The binder, a nanobody, covers a patch of bacterial flavin reductase made mostly of loops, with parts of helices and strands. Aromatic and aliphatic side chains share this surface with glutamates and lysines.

Target sequence: MNLSDKKRALKMFQYGLYILTAKATDPKESMPYAAATVTWVSQASFEPPLVMVGIRNESWANEAVKQSKSFALNVLGKNQKAMASKFFKEVHLDGNKINGCEFEAGVTGAPLFLEANAALECSVEERIKKGDHTIVIGKIVNARLNETEDEPMLLRDTGWSYGG

Starting nanobody: QVQLVESGGGVVQPGRSLRLSCAASGFTISFNEMGWYRQAPGKQRELVASINFGFEVKNYADSVKGRFTISRDNSKNTMYLQMNSLKPEDTAVYYCATEERPLGSPKATYHWGQGTQVTVSS

The predicted pose of the binder on its target:
Amino acid sequence: MNLSDKKRALKMFQYGLYILTAKATDPKESMPYAAATVTWVSQASFEPPLVMVGIRNESWANEAVKQSKSFALNVLGKNQKAMASKFFKEVHLDGNKINGCEFEAGVTGAPLFLEANAALECSVEERIKKGDHTIVIGKIVNARLNETEDEPMLLRDTGWSYGG
Amino acid sequence: QVQLVESGGGVVQPGRSLRLSCAASGFTISFNEMGWYRQAPGKQRELVASINFGFEVKNYADSVKGRFTISRDNSKNTMYLQMNSLKPEDTAVYYCATEERPLGSPKATYHWGQGTQVTVSS
């Protein structure tokens, strides 16, 4: 297999940009929430309404999702590159803010960011661990649109890459 | 056990180039904030360049923008700093550092390499 061709072909994939959140049922180091920027997200079924997301195996987000069997995907708007970058790093909780971003708990307990365009809350249907990311299949159990009205962000709009 | 080992330092004339390497062991450099720092004699350690290896978000100190390039090779678990158009004021000990996150932990620790000397003089 030509490894350069594989890498180039994989980089042709187009992704959105999201903040995945979850509430841990067994918090570590007094941190009840996980929040991480993710991009390997797709709808996976109309009925039942499923999504799929790749979560890095060694992440706190993966552990929190495993524990709670639920998560949310916060859909970022086109002008929210700075917000996305805040969730490449360790999360810090201060009242109703995670890394300075205001949130409310959803029906799953997962943080829903007030500044995001939308949030989808999911129950975990299956977790598939075959590579360096766990593929999580989620059934949508709640959806919320916020009043931001910004266009949804694409990973390509940031100048960043993830994959290849 | 996290270890960072810098290499590639040396003595060079102004205007020349060096490439520093930071070999990591005990963790995977993907999805970690990593960076190059430098400390000149009598000065505080300063950030030179940083990279988020998951999304490849790169940041540079103003003094090195356009001259230095941070990069990675995930297959070798190694970070690099390409230093072009070197100036005498770039003379310093260069350190690599990472924010390490234990598996499944919401907290991180910071780890430093031993440093490599870069001397730019005519």
């Amino acid at each position: 297999m030509n490894l350069s061709d594989k890498k180039r072909a994989l980089k042709m994939f187009q992704y959105g940009l999201y903040i995945l959140t979850a509430k841990a049922t067994d918090p570590k180091e007094s941190m009840p929430y996980a929040a991480a920027t993710v991009t390997w997200v797709s709808q996976a079924s109309f009925e039942p309404p499923l999504v799929m997301v790749g979560i890095r195996n060694e992440s706190w987000a993966n552990e929190a999702v495993k524990q709670s069997k639920s998560f949310a995907l916060n859909v970022l708007g086109k002008n929210q590159k700075a917000m996305a970058s805040k969730f490449f790093k360790e999360v810090h909780l201060d009242g109703n803010k995670i890394n300075g971003c205001e949130f409310e708990a959803g029906v799953t307990g997962a943080p829903l960011f007030l500044e995001a365009n939308a949030a989808l809350e999911c129950s975990v249907e299956e977790r598939i661990k075959k590579g360096d990311h766990t593929i999580v299949i989620g059934k949508i159990v709640n959806a919320r649109l916020n009043e931001t009205e910004d266009e949804p962000m694409l990973l390509r709009d940031t100048g960043w890459s993830y994959g290849g | 056990q996290v270890q960072l080992v810098e290499s590639g330092g040396g003595v060079v004339q102004p205007g020349r180039s060096l490439r520093l390497s930071c070999a990591a062991s005990g963790f995977t450099i993907s999805f970690n904030e990593m960076g190059w720092y430098r400390q000149a004699p009598g000065k505080q350690r300063e950030l030179v360049a940083s990279i988020n290896f998951g999304f490849e978000v790169k940041n540079y100190a103003d003094s090195v923008k356009g001259r230095f390039t941070i990069s990675r090779d995930n297959s070798k678990n190694t970070m690099y700093l390409q230093m072009n158009s070197l100036k005498p004021e770039d003379t310093a000990v260069y350190y690599c550092a990472t924010e390490e996150r234990p598996l499944g932990s919401p907290k991180a620790t910071y780890h430093w390499g031993q440093g490599t000397q870069v001397t730019v003089s005519s």

Numbering runs sequentially along each chain, not by an antibody scheme. The nanobody's CDR2 loop lies against target Phe88 and Trp160, while CDR3 spreads across target Glu29, Glu58, Trp60 and Glu90. Every structure here is computed, and every verdict on binding is inferred from those models rather than measured.

Each design makes one change to the reference, the best design so far, which at first is the starting nanobody.

## Design 1: R101D

Problem: What happens when R101D reverses a charge in the binder's CDR3?

Solution: The change is predicted to be harmful. Arg101 rests against target Glu90 in the reference, whereas the aspartate design has no reliable placement on the target. Repulsion between the two carboxylates may contribute.

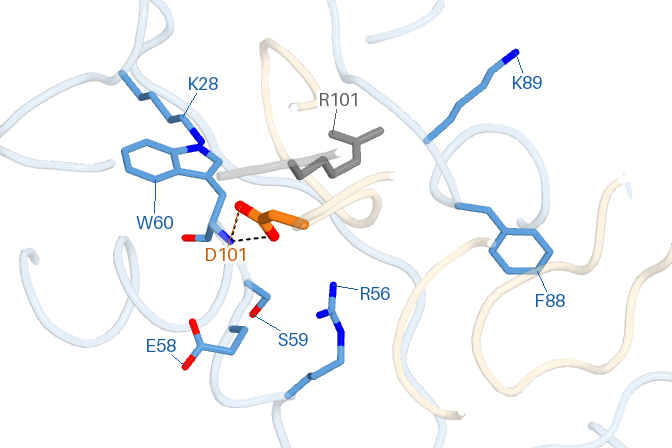
R101D, with the old side chain in gray, the new one in orange, and target residues including Arg56, Phe88 and Lys89 in blue. Each close-up shows one of several predicted models, with close polar atoms joined by dashes; the text follows the consensus of the predictions, so the two can differ.

## Design 2: V57K

Problem: V57K puts a long, charged side chain into CDR2. How does the design fare?

Solution: It is predicted to be very harmful. Val57 sits against target Phe88 and Trp160, and with lysine the complex cannot be modelled confidently. This aromatic patch probably offers too little room or water for a lysine.

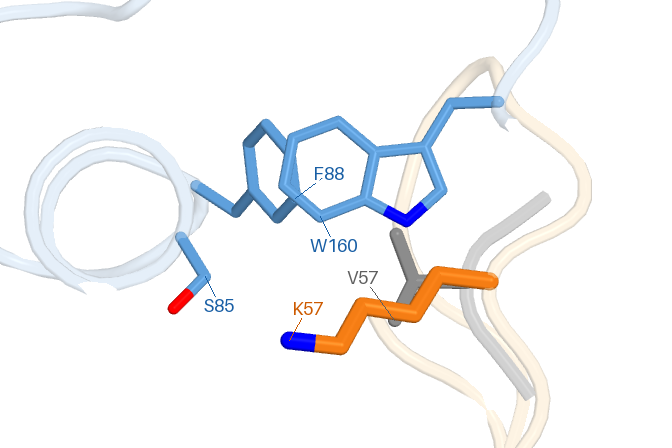
V57K laid onto the reference pose, beside target Ser85, Phe88 and Trp160.

## Design 3: R101Q

Problem: What does R101Q do, keeping this CDR3 position polar but making it neutral?

Solution: Glutamine is predicted to be harmful. Arginine's contact with target Glu90 gives way to an uncertain binding arrangement. Since glutamine is uncharged, repulsion alone cannot account for the results at this position.

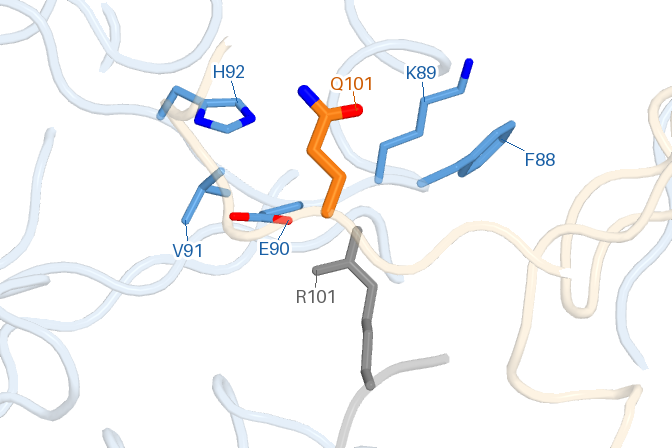
R101Q overlaid on the reference pose, with target residues Phe88 through His92.

## Design 4: R101A

Problem: R101A trims the same side chain to a methyl group. What follows?

Solution: This too is predicted to be harmful. No dependable pose emerges once the arginine beside target Glu90 is gone. Acidic, neutral polar and small replacements all fall short, suggesting that the site favors arginine's length and positive charge.

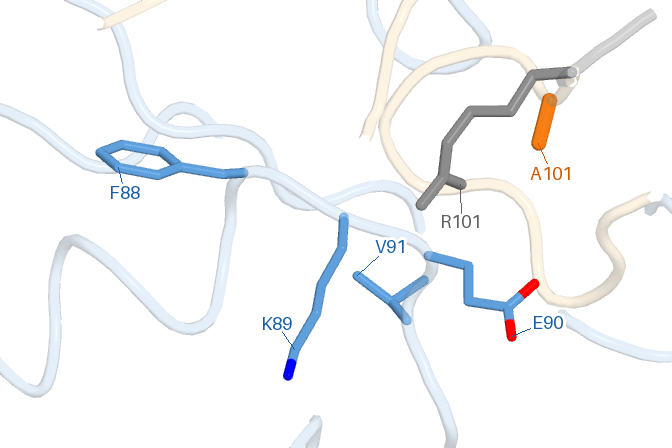
R101A beside target Phe88, Lys89, Glu90 and Val91.

## Design 5: E56D

Problem: What is the effect of E56D, which shortens an acidic side chain in CDR2?

Solution: The change is predicted to be harmless but no improvement, so Glu56 stays. Either acid only grazes target Ser161. Binder Phe55 gains a hydrogen bond between its backbone and that of Ser161, without evident benefit.

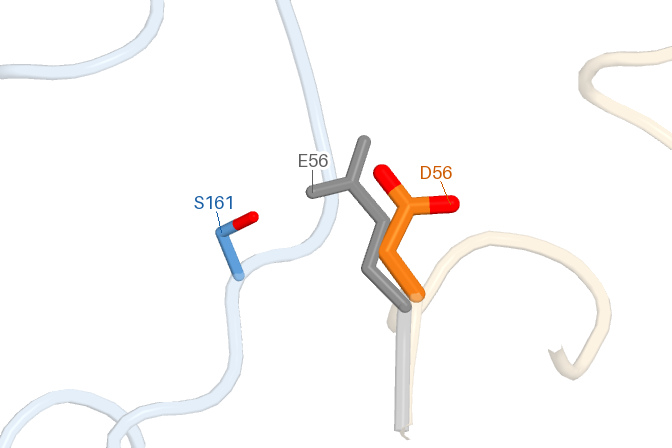
E56D next to target Ser161.

## Design 6: K107R

Problem: K107R exchanges one positive residue for another in CDR3. Does it matter?

Solution: Yes, it is predicted to be helpful, and this design becomes the reference. Lys107 lies against target Glu29. Arginine keeps that contact and adds a salt bridge to target Glu90 and a hydrogen bond to the backbone of target Val91, plausibly because its broad guanidinium group can engage several partners at once.

In CDR2, binder Glu56 gains a salt bridge to target Lys11, and both Glu56 and the Phe55 backbone form hydrogen bonds with target Ser161. The benefit may therefore extend beyond CDR3.

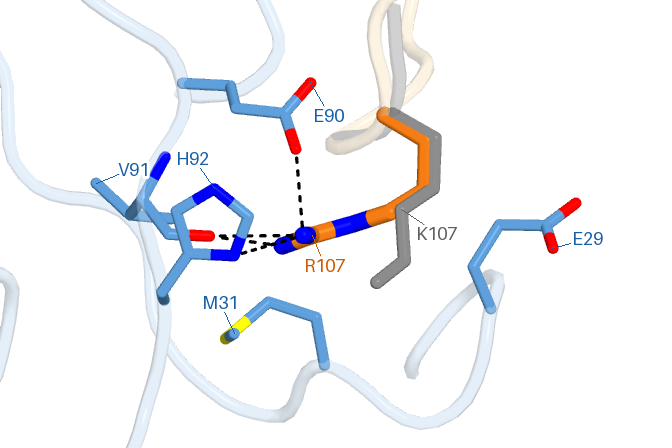
K107R among target Glu29, Met31, Glu90, Val91 and His92.

## Design 7: G104H

Problem: How does the binder respond when G104H gives a CDR3 glycine a ring-bearing side chain?

Solution: Histidine is predicted to be harmless, with no net gain, and is not kept. Gly104 shares a backbone hydrogen bond with target Glu58, whereas His104 merely brushes target Lys28, Trp60 and Glu63. Binder Phe53 replaces Phe31 against target Arg56, Phe31 also leaves target His133, and Phe55 loses its bond to target Ser161. The contacts do not show why these losses cost so little.

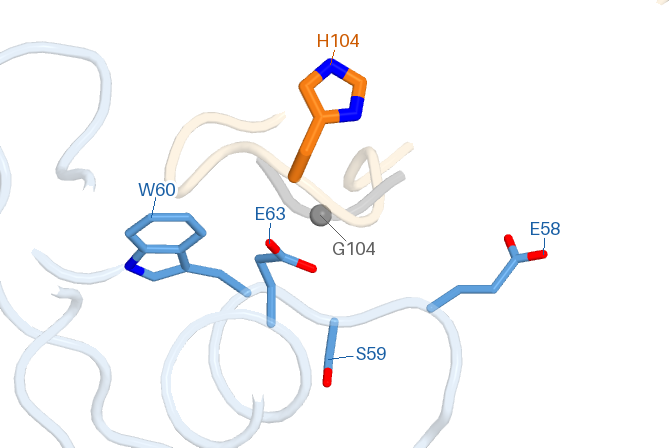
G104H near target Glu58, Ser59, Trp60 and Glu63.

## Design 8: A108K

Problem: A108K adds another positive charge to CDR3. What is the result?

Solution: The lysine is predicted to be very harmful. Ala108 forms a hydrogen bond to target Glu90 through its backbone, and the new design cannot be placed with confidence. Lysine might be expected to attract that glutamate, but its bulk or its charge beside binder Arg107 may unsettle the loop.

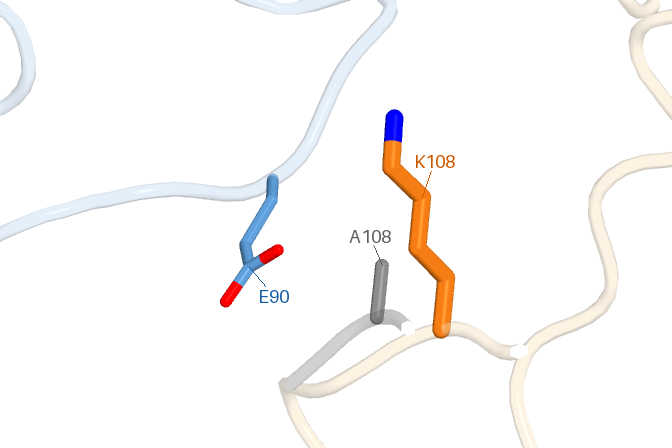
A108K beside target Glu90.

## Design 9: R107L

Problem: What comes of making a CDR3 position hydrophobic with R107L?

Solution: Leucine is predicted to be strongly harmful. Arg107 links target Glu29, Glu90 and Val91, and without it no trustworthy pose remains. A leucine side chain can form neither salt bridges nor hydrogen bonds, which likely makes it a poor partner for this acidic site.

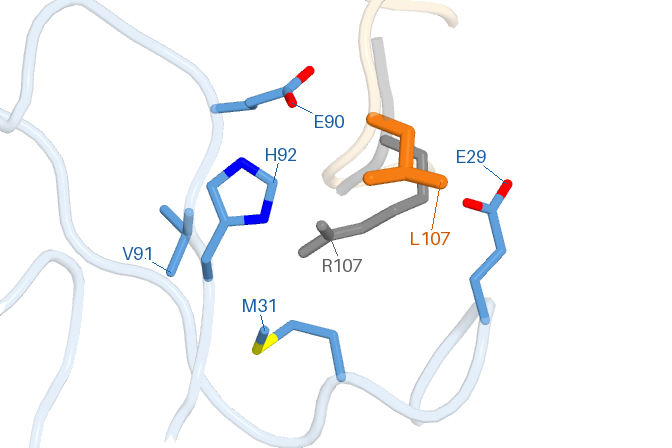
R107L with target Glu29, Met31, Glu90, Val91 and His92.

## Design 10: L103P

Problem: L103P places a second proline directly after binder Pro102 in CDR3. How does it compare?

Solution: The change is predicted to be helpful and joins Arg107 in the reference. Leucine and proline both lean on target Glu58, so the contacts do not explain the gain. One possibility is that leucine is simply ill suited to this polar spot.

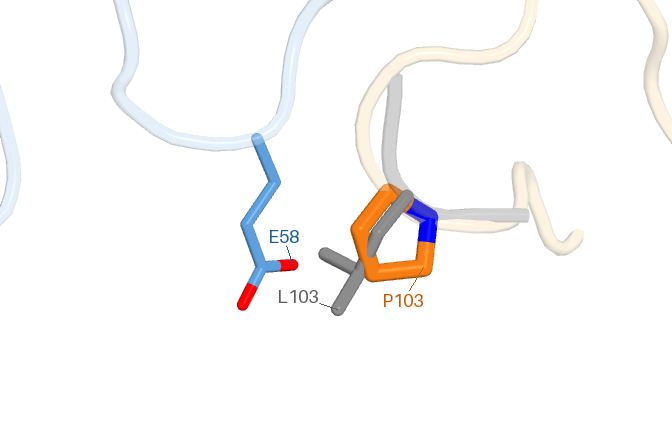
L103P next to target Glu58.

## Design 11: N52F

Problem: What does an added aromatic ring in CDR2, N52F, do?

Solution: It is predicted to be harmless, leaving the design about level, and Asn52 stays. In the reference, asparagine makes only glancing contact with target Phe88, while phenylalanine settles against it. Fuller contact here apparently brings no net advantage.

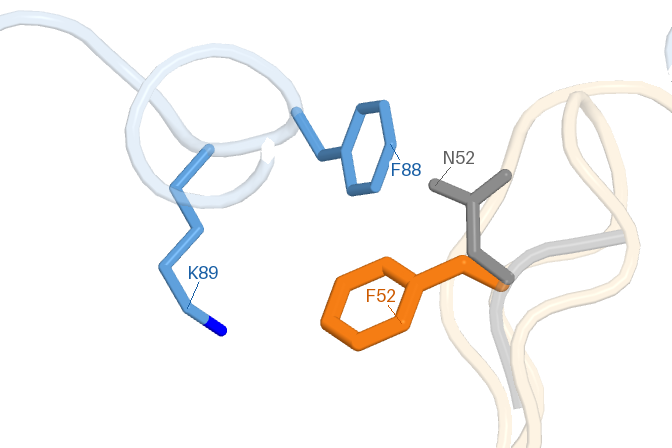
N52F beside target Phe88 and Lys89.

## Design 12: V57A

Problem: V57A shrinks a nonpolar side chain in CDR2. What is the outcome?

Solution: Alanine is predicted to be helpful and is carried into the reference. It touches target Phe88 and Trp160, as valine does. Meanwhile binder Phe55 gains contact with target Val38, and binder Arg101 forms a hydrogen bond to the backbone of target Lys89. A smaller residue may let the binder sit closer, which would also fit the result with lysine.

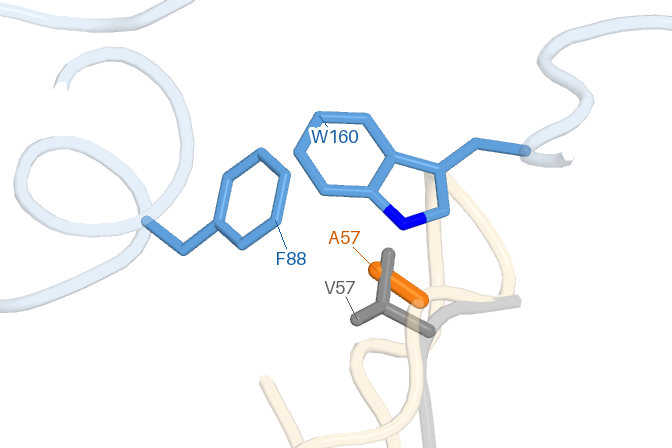
V57A against target Phe88 and Trp160.

## Design 13: P103Y

Problem: What happens when P103Y swaps the new CDR3 proline for a large, polar aromatic residue?

Solution: The swap is predicted to be harmless without being an advance, so Pro103 remains. Tyrosine preserves the contact with target Glu58, lies against target Asn57, and forms hydrogen bonds to the Asn57 backbone and target Lys129. Proline's rigidity thus seems dispensable, though these new interactions may be compensating for its loss.

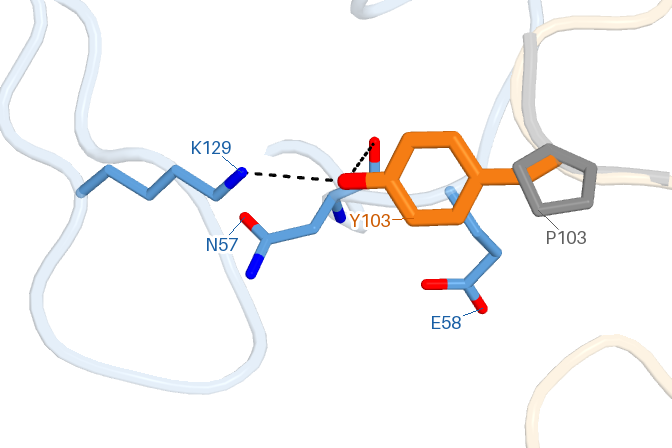
P103Y with target Asn57, Glu58 and Lys129.

## Design 14: N32R

Problem: N32R brings a long, positive side chain into CDR1. How does the design respond?

Solution: The change is predicted to be harmful. Asn32 forms a hydrogen bond to the backbone of target Phe88, but arginine finds no lasting partner on the target. Binder Arg101 also loses its bond to target Lys89, although binder Phe53 gains contact with target Arg56. The short amide probably matches the distance to the target backbone better.

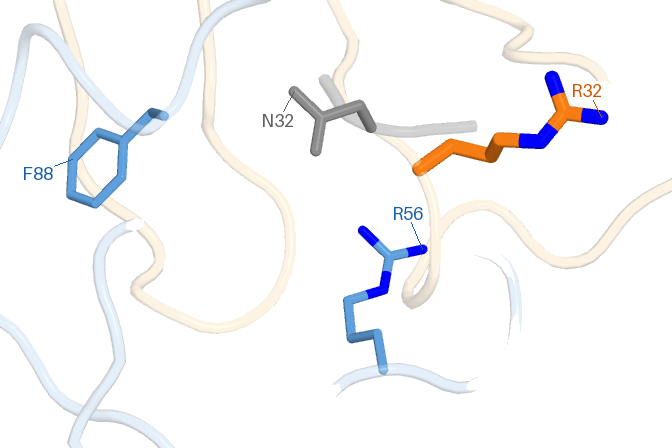
N32R near target Arg56 and Phe88.

## Design 15: R101S

Problem: In the current reference, what does a small hydroxyl side chain, R101S, do to CDR3?

Solution: Serine is predicted to be very harmful. Arg101 now lies along target Lys89 and Glu90 and forms hydrogen bonds to the backbones of Phe88 and Lys89. Serine holds no steady contact with the target.

Binder Pro103 and Gly104 also let go of target Glu58, and Arg107 loses its salt bridge, while binder Pro102 picks up target Ser59. Arginine's long reach appears to anchor much of the loop.

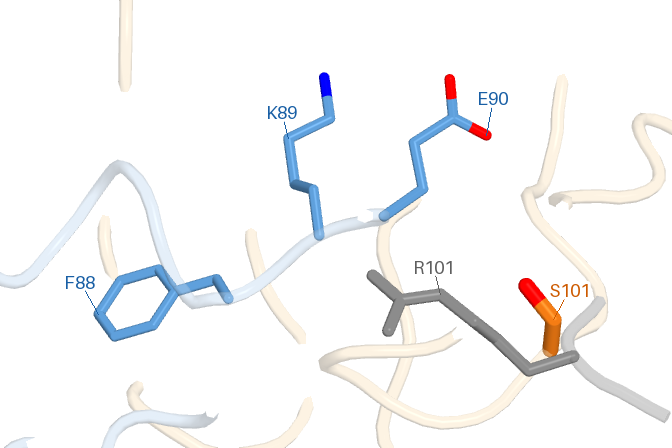
R101S beside target Phe88, Lys89 and Glu90.

## Design 16: A108K

Problem: How does the CDR3 change A108K fare now that the binder carries Pro103 and Ala57?

Solution: Here it is predicted to be harmful. Lysine retains alanine's backbone hydrogen bond to target Glu90 and also rests against that residue. However, binder Arg101 loses its hold on target Phe88 and Lys89 and ends up near the like-charged target Arg56. That displacement likely outweighs the local gain.

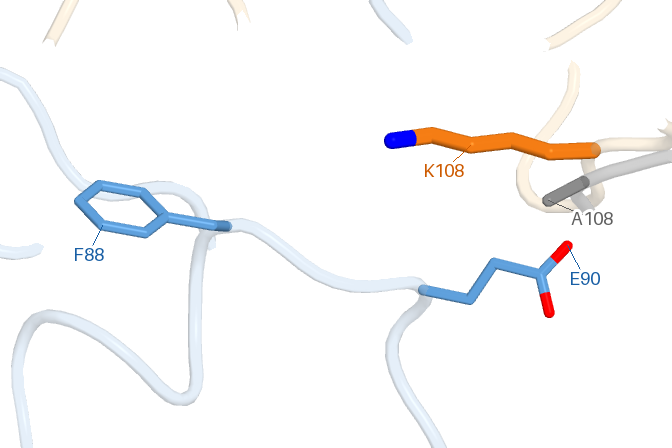
A108K with target Phe88 and Glu90.

## Design 17: P106Q

Problem: P106Q replaces a CDR3 proline with a flexible, polar residue. What follows?

Solution: Glutamine is predicted to be strongly harmful. Pro106 nestles among target Lys28, Glu29, Met31 and Trp60. Glutamine keeps Met31 and Trp60 and forms a hydrogen bond to the backbone of target Val91, but binder Arg107 loses its own bonds to target Val91 and His92. Proline's compact ring probably both fits this site and positions its neighbor.

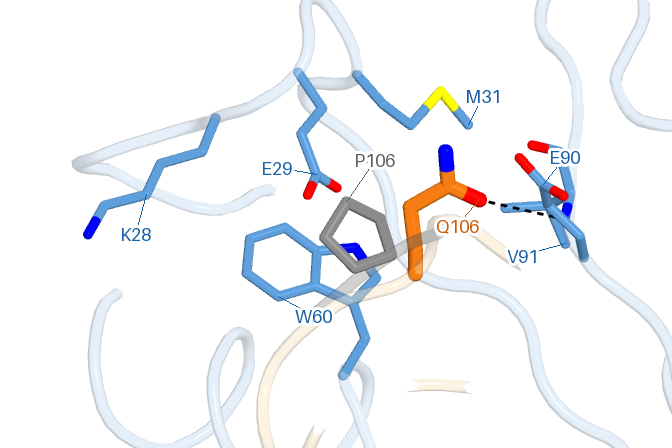
P106Q among target Lys28, Glu29, Met31, Trp60, Glu90 and Val91.

## What the target favors

The best design combines V57A, L103P and K107R. It is predicted to be a large improvement on the starting nanobody, with moderate confidence in the modelled interface.

Final nanobody: QVQLVESGGGVVQPGRSLRLSCAASGFTISFNEMGWYRQAPGKQRELVASINFGFEAKNYADSVKGRFTISRDNSKNTMYLQMNSLKPEDTAVYYCATEERPPGSPRATYHWGQGTQVTVSS

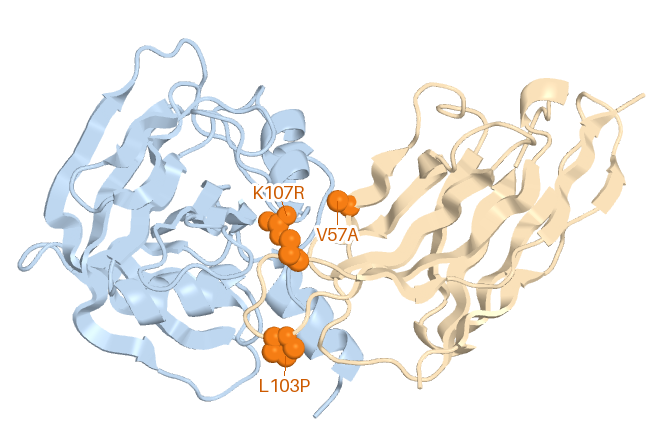
The final complex, with the target in pale blue, the binder in pale orange, and the side chains changed by V57A, L103P and K107R as orange spheres.

In CDR2, the predictions favor a small, nonpolar residue at position 57 against target Phe88 and Trp160. Nearby, binder Phe55 fills a largely hydrophobic site that includes target Leu17, Phe88, Leu155, Trp160 and Tyr162. It is never changed, so its importance is inferred from contacts alone. In CDR1, Asn32, which bonds to the target backbone, is preferred to arginine.

In CDR3, the predictions favor arginines at 101 and 107, both engaging target Glu90 and the adjacent backbone, with proline at 106 and a small alanine at 108. Position 103 does better with proline or tyrosine than with leucine. Binder positions 52, 56 and 104 each tolerate the one alternative tried.

The models argue against replacing either arginine or Pro106, and against adding long, positive side chains at 32, 57 or 108. Despite the target's glutamates, positive charge appears to pay only where it can reach specific partners without displacing the contacts already there.